Engineer: The target is a HicB family antitoxin from Lactobacillus: MGVLSYKGYYGTIETEDDFLIGHVLGLKNTIISYEGATVKELKRDFKNGIDDYLDSCQIDHTVPEK

The starting design is an 80-residue minibinder: SKEDDDDNGDNKIIYVNKDKLNLVKEILKEKGVEVDSQKDLKDKVKEVAEILKKSGDDDDEDVRRVKALISQLKKVIESS

In silico complex, binder last:
């Protein structure tokens, strides 16, 4: 199926009952998960999850995993 | 206690956006479980998944969303 892309991160699209779910690929020490009732909401949640992760890294003075 | 209690899974950090974390906290509090952080959620993910599956509140969209997210987290944690 399709793969989400944002700021150099890629994520899966999977189905669970009435919802879409997924997680960011290629990370070894970090799990970024997202969900949405629609594709638009899933994409928004994916982007927000990545932005929150990057914000946390900046606040904690850590280097984001890619 | 075992000498191999340091699991690779313990090094992983979960990030759901803060709106989702708050929804998770709210739903779980109603079911008698407190989750204070992303790390706390990771540590409790199996317990949380079982509680949500047993609750039977499938007519609540927010509960169904949280169940889907937790099932995803559990699968990813267990597969890594």
């Amino acid at each position: 199926m399709g793969v989400l892309s944002y700021k150099g991160y890629y994520g899966t699209i999977e189905t669970e009952d009435d919802f879409l779910i997924g997680h960011v690929l290629g990370l070894k020490n970090t799990i970024i998960s997202y969900e949405g009732a629609t594709v638009k909401e899933l994409k928004r949640d994916f982007k927000n999850g990545i932005d929150d992760y990057l914000d946390s890294c900046q606040i904690d003075h850590t280097v984001p995993e890619k | 206690s075992k000498e191999d209690d340091d699991d690779n899974g313990d090094n992983k950090i979960i990030y759901v956006n803060k709106d989702k974390l708050n929804l998770v906290k709210e739903i779980l509090k109603e079911k008698g479980v407190e989750v204070d952080s992303q790390k706390d959620l990771k540590d409790k993910v199996k317990e949380v998944a079982e509680i949500l599956k047993k609750s039977g509140d499938d007519d609540d969209e927010d509960v169904r969303r949280v169940k889907a997210l937790i099932s995803q987290l559990k699968k990813v944690i267990e597969s890594s």

Where do they meet?

Analyst: The binder's first strand pairs with the target's backbone at Asn29, Ile31 and Ser33. Its third helix lies across target Phe19, Ile21 and His23, while binder residues 17 to 20 meet a target helix bearing Asp45 and Asp52. All structures and binding outcomes here are computed, not measured.

Engineer: What do K12R, Y15E, K20N and V76T do together?

Analyst: They are predicted to destabilize the complex severely, leaving no reliable pose. Binder Tyr15 originally rests against target Tyr53, and binder Lys20 forms salt bridges with target Glu35 and Asp45. Trading these for an acid and an amide may suit this acidic surface poorly, but no mutation is isolated.

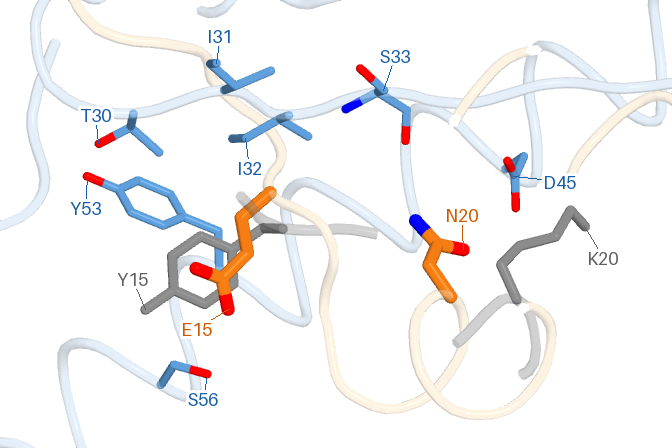
Y15E and K20N overlaid on the parent's pose near target Asp45 and Tyr53, with old side chains gray, new ones orange and target residues blue. The close-ups each come from a single predicted structure, whose polar contacts are dashed; the text counts only contacts that most of the models share.

Engineer: And N11G, V16A, R65T and L69P?

Analyst: Expected affinity falls sharply, and the pose is uncertain. Binder Arg65 can no longer supply its salt bridge to target Glu35, and proline at 69 may disrupt the third helix where leucine touched target Ser33. The other mutations could contribute too.

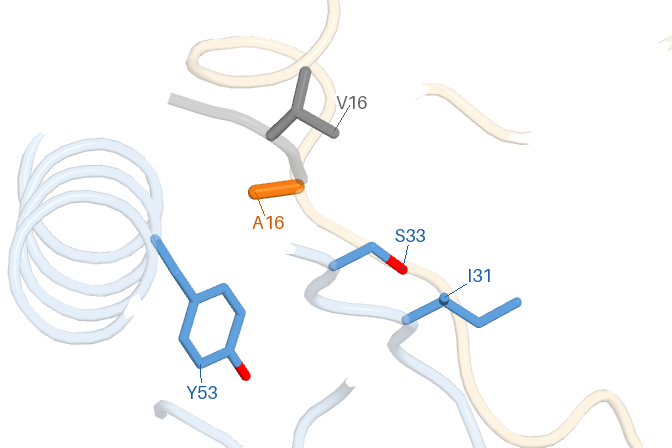
V16A overlaid on the parent's pose near target Ile31, Ser33 and Tyr53.

Engineer: What about K12S, I13M, E61K and I77V?

Analyst: Predicted stability is essentially unchanged. Binder positions 12, 61 and 77 now only graze target Asn29, Phe19 and Ile31, respectively, while Met13 preserves the backbone pairing. The weakened contacts seem peripheral. The starting design stays.

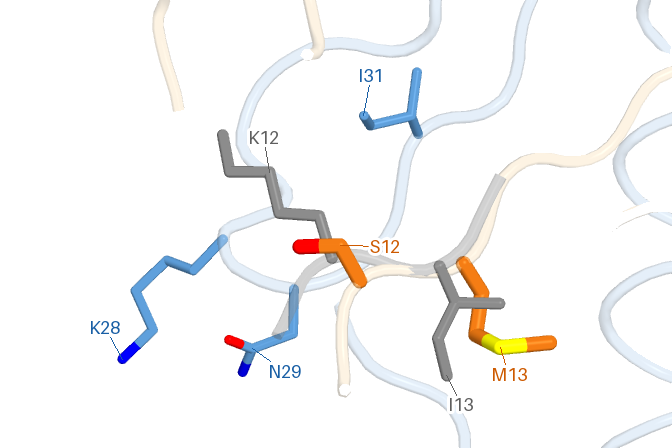
I13M and K12S beside target Lys28, Asn29 and Ile31.

Engineer: How does Q72Y fare?

Analyst: It is predicted to stabilize the complex greatly and becomes the parent sequence. Glutamine lay against target Ile21 and Gly22. Tyrosine keeps those contacts, extends over target Glu14, Glu16 and His23, and hydrogen bonds to Glu14 and His23. A broad ring with a polar tip seems well matched to this partly nonpolar, partly polar patch.

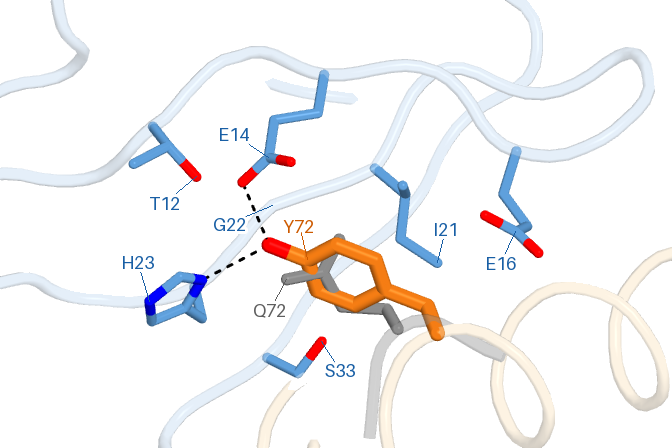
Q72Y among target Glu14, Glu16, Ile21, Gly22 and His23.

Engineer: What happens with V76L?

Analyst: Expected affinity holds steady. Leucine touches target His23 and Ile31 just as valine does, so its extra carbon apparently adds little. The parent sequence is retained.

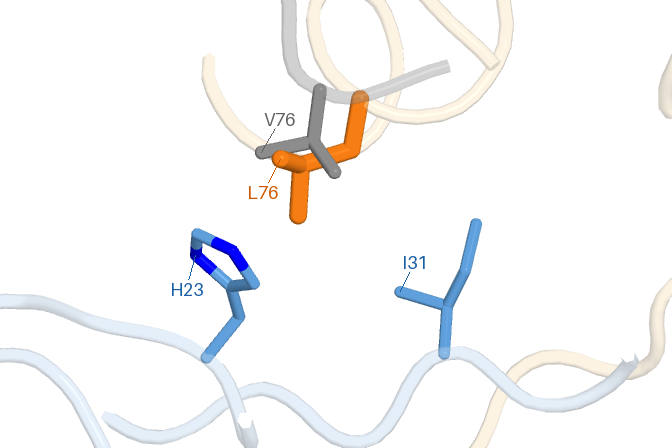
V76L beside target His23 and Ile31.

Engineer: And Y15N, K20T, S71K and V76L together?

Analyst: This variant is expected to enhance affinity, and all four mutations carry forward. Binder Lys71 replaces serine's hydrogen bond to target Glu16 with a salt bridge to target Asp17. Binder Thr20 hydrogen bonds to target Glu35, giving up lysine's salt bridges. Binder Asn15 keeps the strand pairing but loses touch with target Asp52 and Ser56, and Leu76 sits much like valine. The new charge pair may help, though the credit cannot be divided.

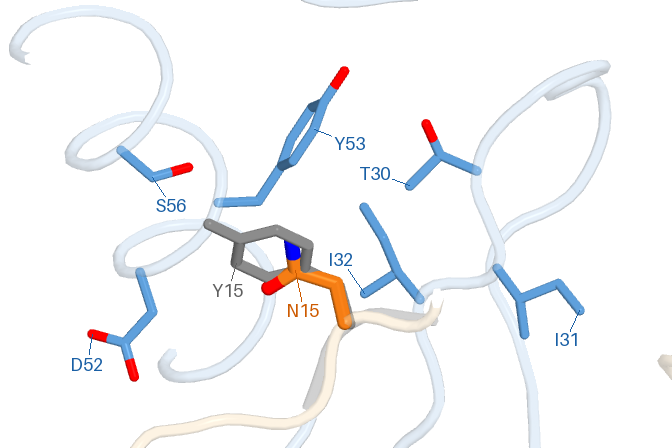
Y15N near target Ile32, Asp52, Tyr53 and Ser56.

Engineer: What does A68Y do?

Analyst: The prediction is a drastically destabilized complex with no dependable pose. Binder Ala68 sits against target Glu16 and Phe19, where there is probably no room for a ring.

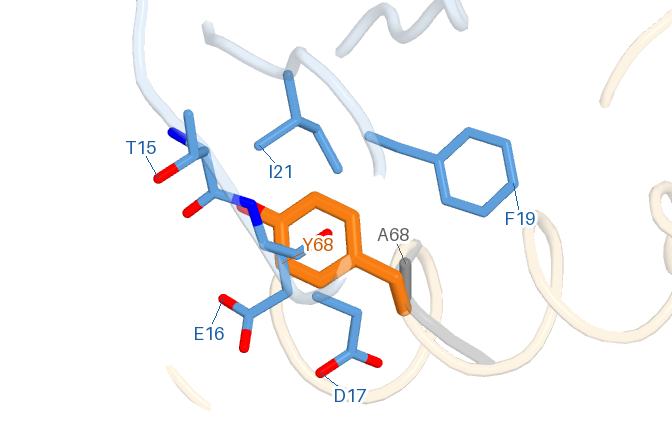
A68Y overlaid on the parent's pose near target Glu16, Asp17 and Phe19.

Engineer: And L76F?

Analyst: It is expected to reduce affinity and is dropped. Phenylalanine still touches target His23 and Ile31, so the contacts do not explain the loss. A rigid ring may fit less comfortably than valine or leucine.

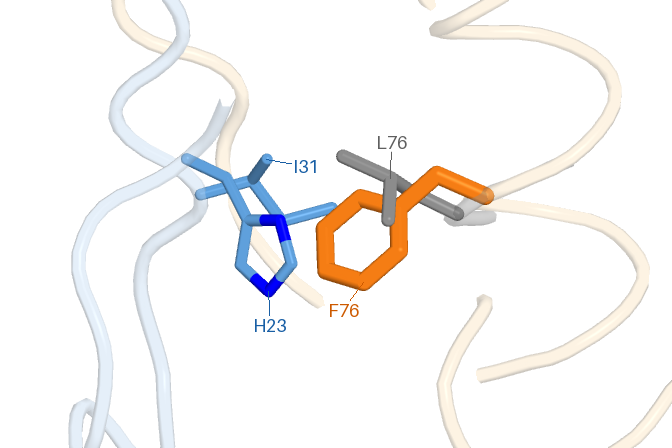
L76F against target His23 and Ile31.

Engineer: What about N17S?

Analyst: This mutation is predicted to stabilize the complex and joins the parent sequence. Like asparagine, serine hydrogen bonds to target Asp45 and touches target Asn48. Elsewhere, binder Arg65 recovers a salt bridge to target Glu35, and binder Ile13 meets target Thr30. Perhaps the shorter side chain lets the binder settle better.

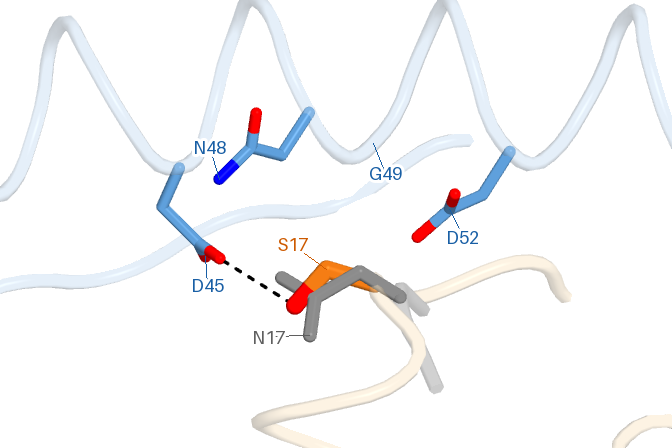
N17S beside target Asp45, Asn48, Gly49 and Asp52.

Engineer: How does K12A compare?

Analyst: It leaves expected affinity about level and is not kept. Alanine loses lysine's contact with target Asn29 but still touches target Ile31, suggesting the long side chain is dispensable.

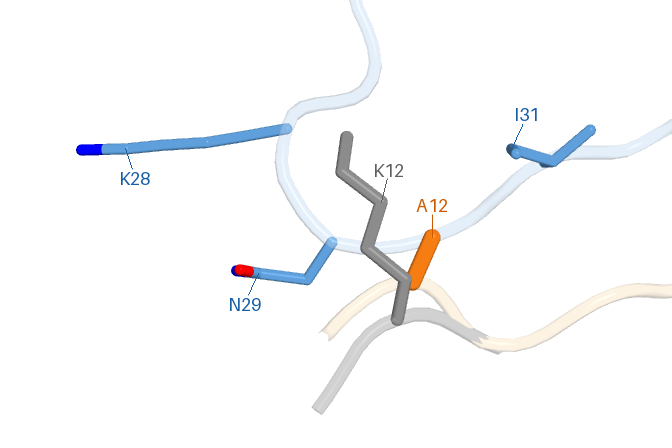
K12A near target Lys28, Asn29 and Ile31.

Engineer: And E61V?

Analyst: No real change in stability is predicted, so glutamate stays. Both side chains rest on target Phe19, and neither charge nor added hydrophobicity seems to matter much here.

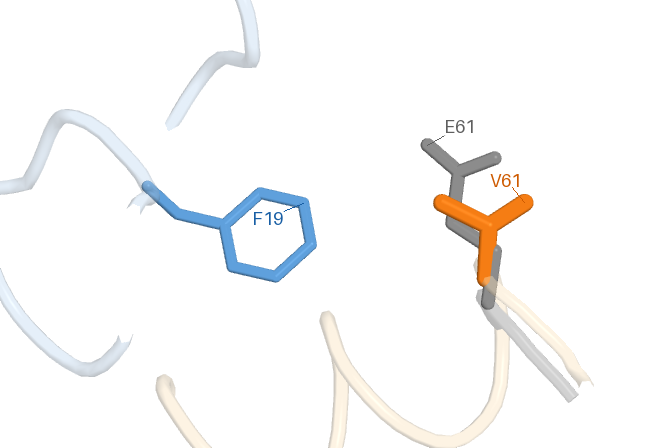
E61V beside target Phe19.

Engineer: What comes of N15F?

Analyst: Expected affinity is much the same, and asparagine remains. Phenylalanine keeps the backbone bonds to target Ile31 and Ser33 and the contact with target Tyr53, while also reaching Asp52 and Ser56. Touching more residues does not necessarily improve a design.

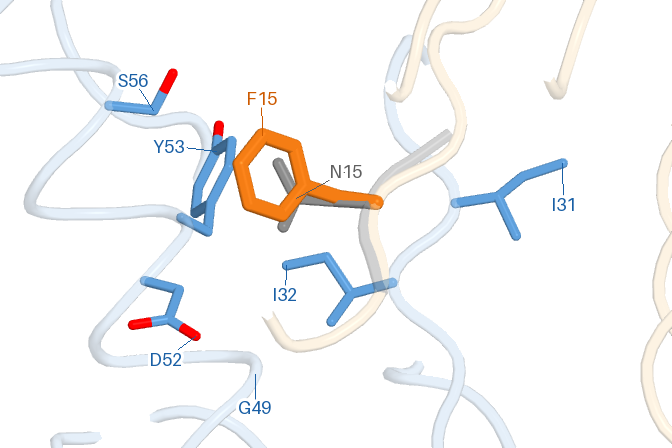
N15F near target Asp52, Tyr53 and Ser56.

Engineer: What about S17Y?

Analyst: It is predicted to destabilize the complex heavily, and no trustworthy pose emerges. Binder Ser17 lies against the target helix, bonded to Asp45. Tyrosine is probably too bulky for a space that accepts serine or asparagine.

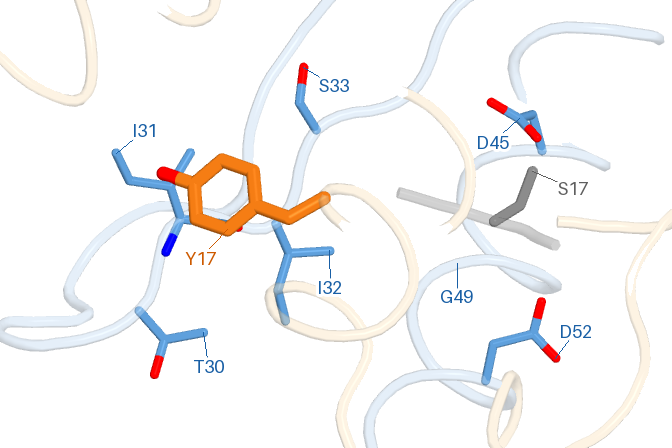
S17Y overlaid on the parent's pose near target Asp45, Gly49 and Asp52.

Engineer: And D10S with I13K?

Analyst: The pair is expected to enhance affinity and enters the parent sequence. Binder position 10 makes no lasting target contact before or after. Binder Lys13 keeps the backbone bonds to target Asn29 and Ile31 but loses isoleucine's contact with Thr30. These contacts do not account for the gain, although both mutations make the binder less negative, which may suit an acidic target.

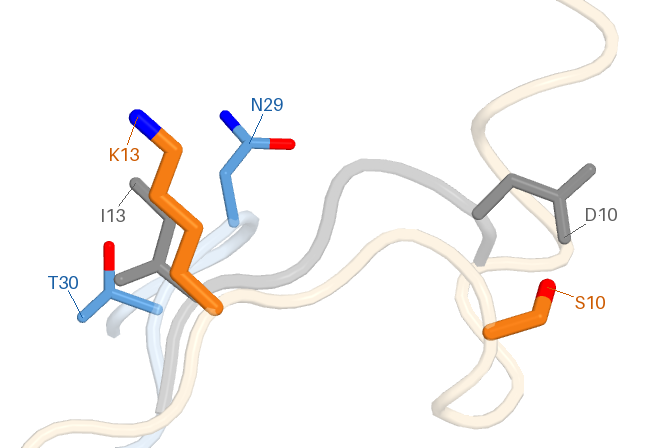
I13K and D10S, with target Asn29 and Thr30.

Engineer: What do K13Q, R64F, L76D and I77W do?

Analyst: A large reduction in affinity is expected. Binder Gln13 preserves the strand pairing, Phe64 touches target Phe19 as arginine did, and Trp77 gains contact with target Ile31. Binder Asp76, however, only brushes target His23 and Ile31. Replacing leucine's nonpolar packing with a charge is a plausible cause, as is the loss of positive charges, but neither is isolated.

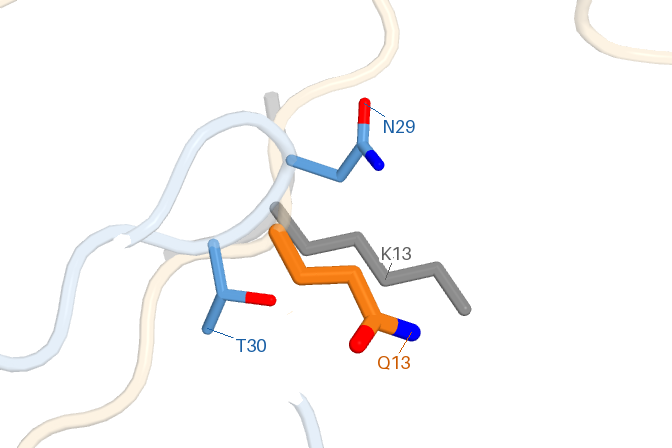
K13Q beside target Asn29 and Thr30.

Engineer: And N15D with K71H?

Analyst: Together they are predicted to destabilize the complex, so neither is kept. Binder His71 hydrogen bonds to target Glu16 but loses the salt bridge to Asp17. Binder Asp15 keeps asparagine's contacts while placing a negative charge near target Asp52. Either could be responsible.

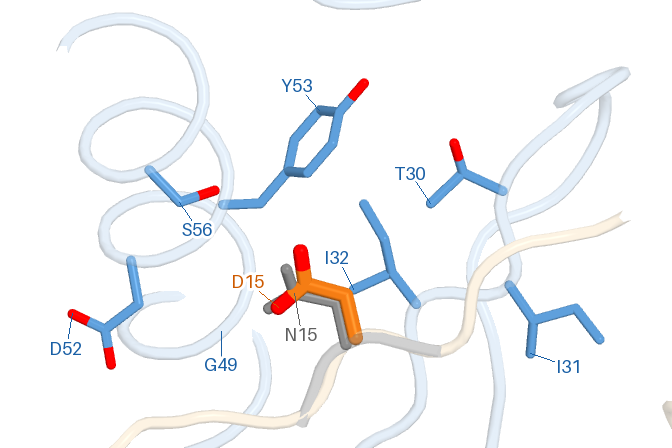
N15D near target Ile32, Asp52 and Tyr53.

Engineer: Which design comes out best overall?

Analyst: The one carrying D10S, I13K, Y15N, N17S, K20T, S71K, Q72Y and V76L, which has a confidently modelled interface and is predicted to bind far better than the start: SKEDDDDNGSNKKINVSKDTLNLVKEILKEKGVEVDSQKDLKDKVKEVAEILKKSGDDDDEDVRRVKALIKYLKKLIESS

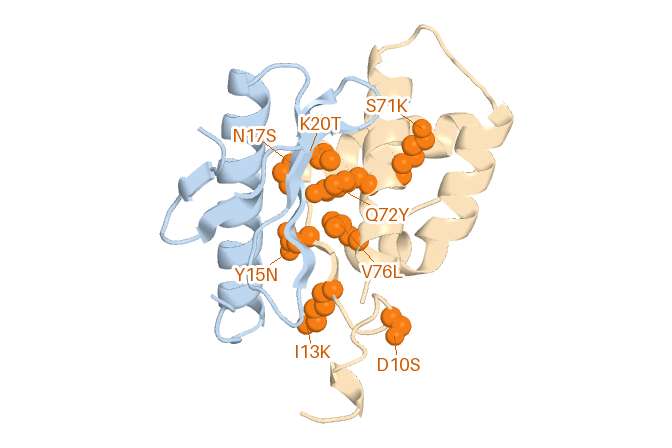
The final complex, with the target pale blue, the binder pale orange and side chains that differ from the start as orange spheres.

Engineer: What does this target want from a binder?

Analyst: The predictions favor a strand that pairs through binder positions 13 and 15 with target Asn29, Ile31 and Ser33. Because these are backbone bonds, the side chains can vary, with asparagine and phenylalanine comparable at 15. The clearest gain comes from tyrosine at binder position 72, covering target Ile21 and Gly22 and hydrogen bonding to Glu14 and His23.

They also favor a small hydrogen bond donor at binder position 17 for target Asp45, alanine at 68, and valine or leucine at 76 against target His23 and Ile31. Binder Arg65, Lys71 and Lys75 pair with target Glu35, Asp17 and Glu16, respectively, though their individual worth is untested. Binder positions 12 and 61 look tolerant.

The predictions argue against aromatic rings at binder positions 17, 68 and 76. Acids at 15 or 76 and proline in the third helix also look unfavorable, but that evidence comes only from variants with several mutations.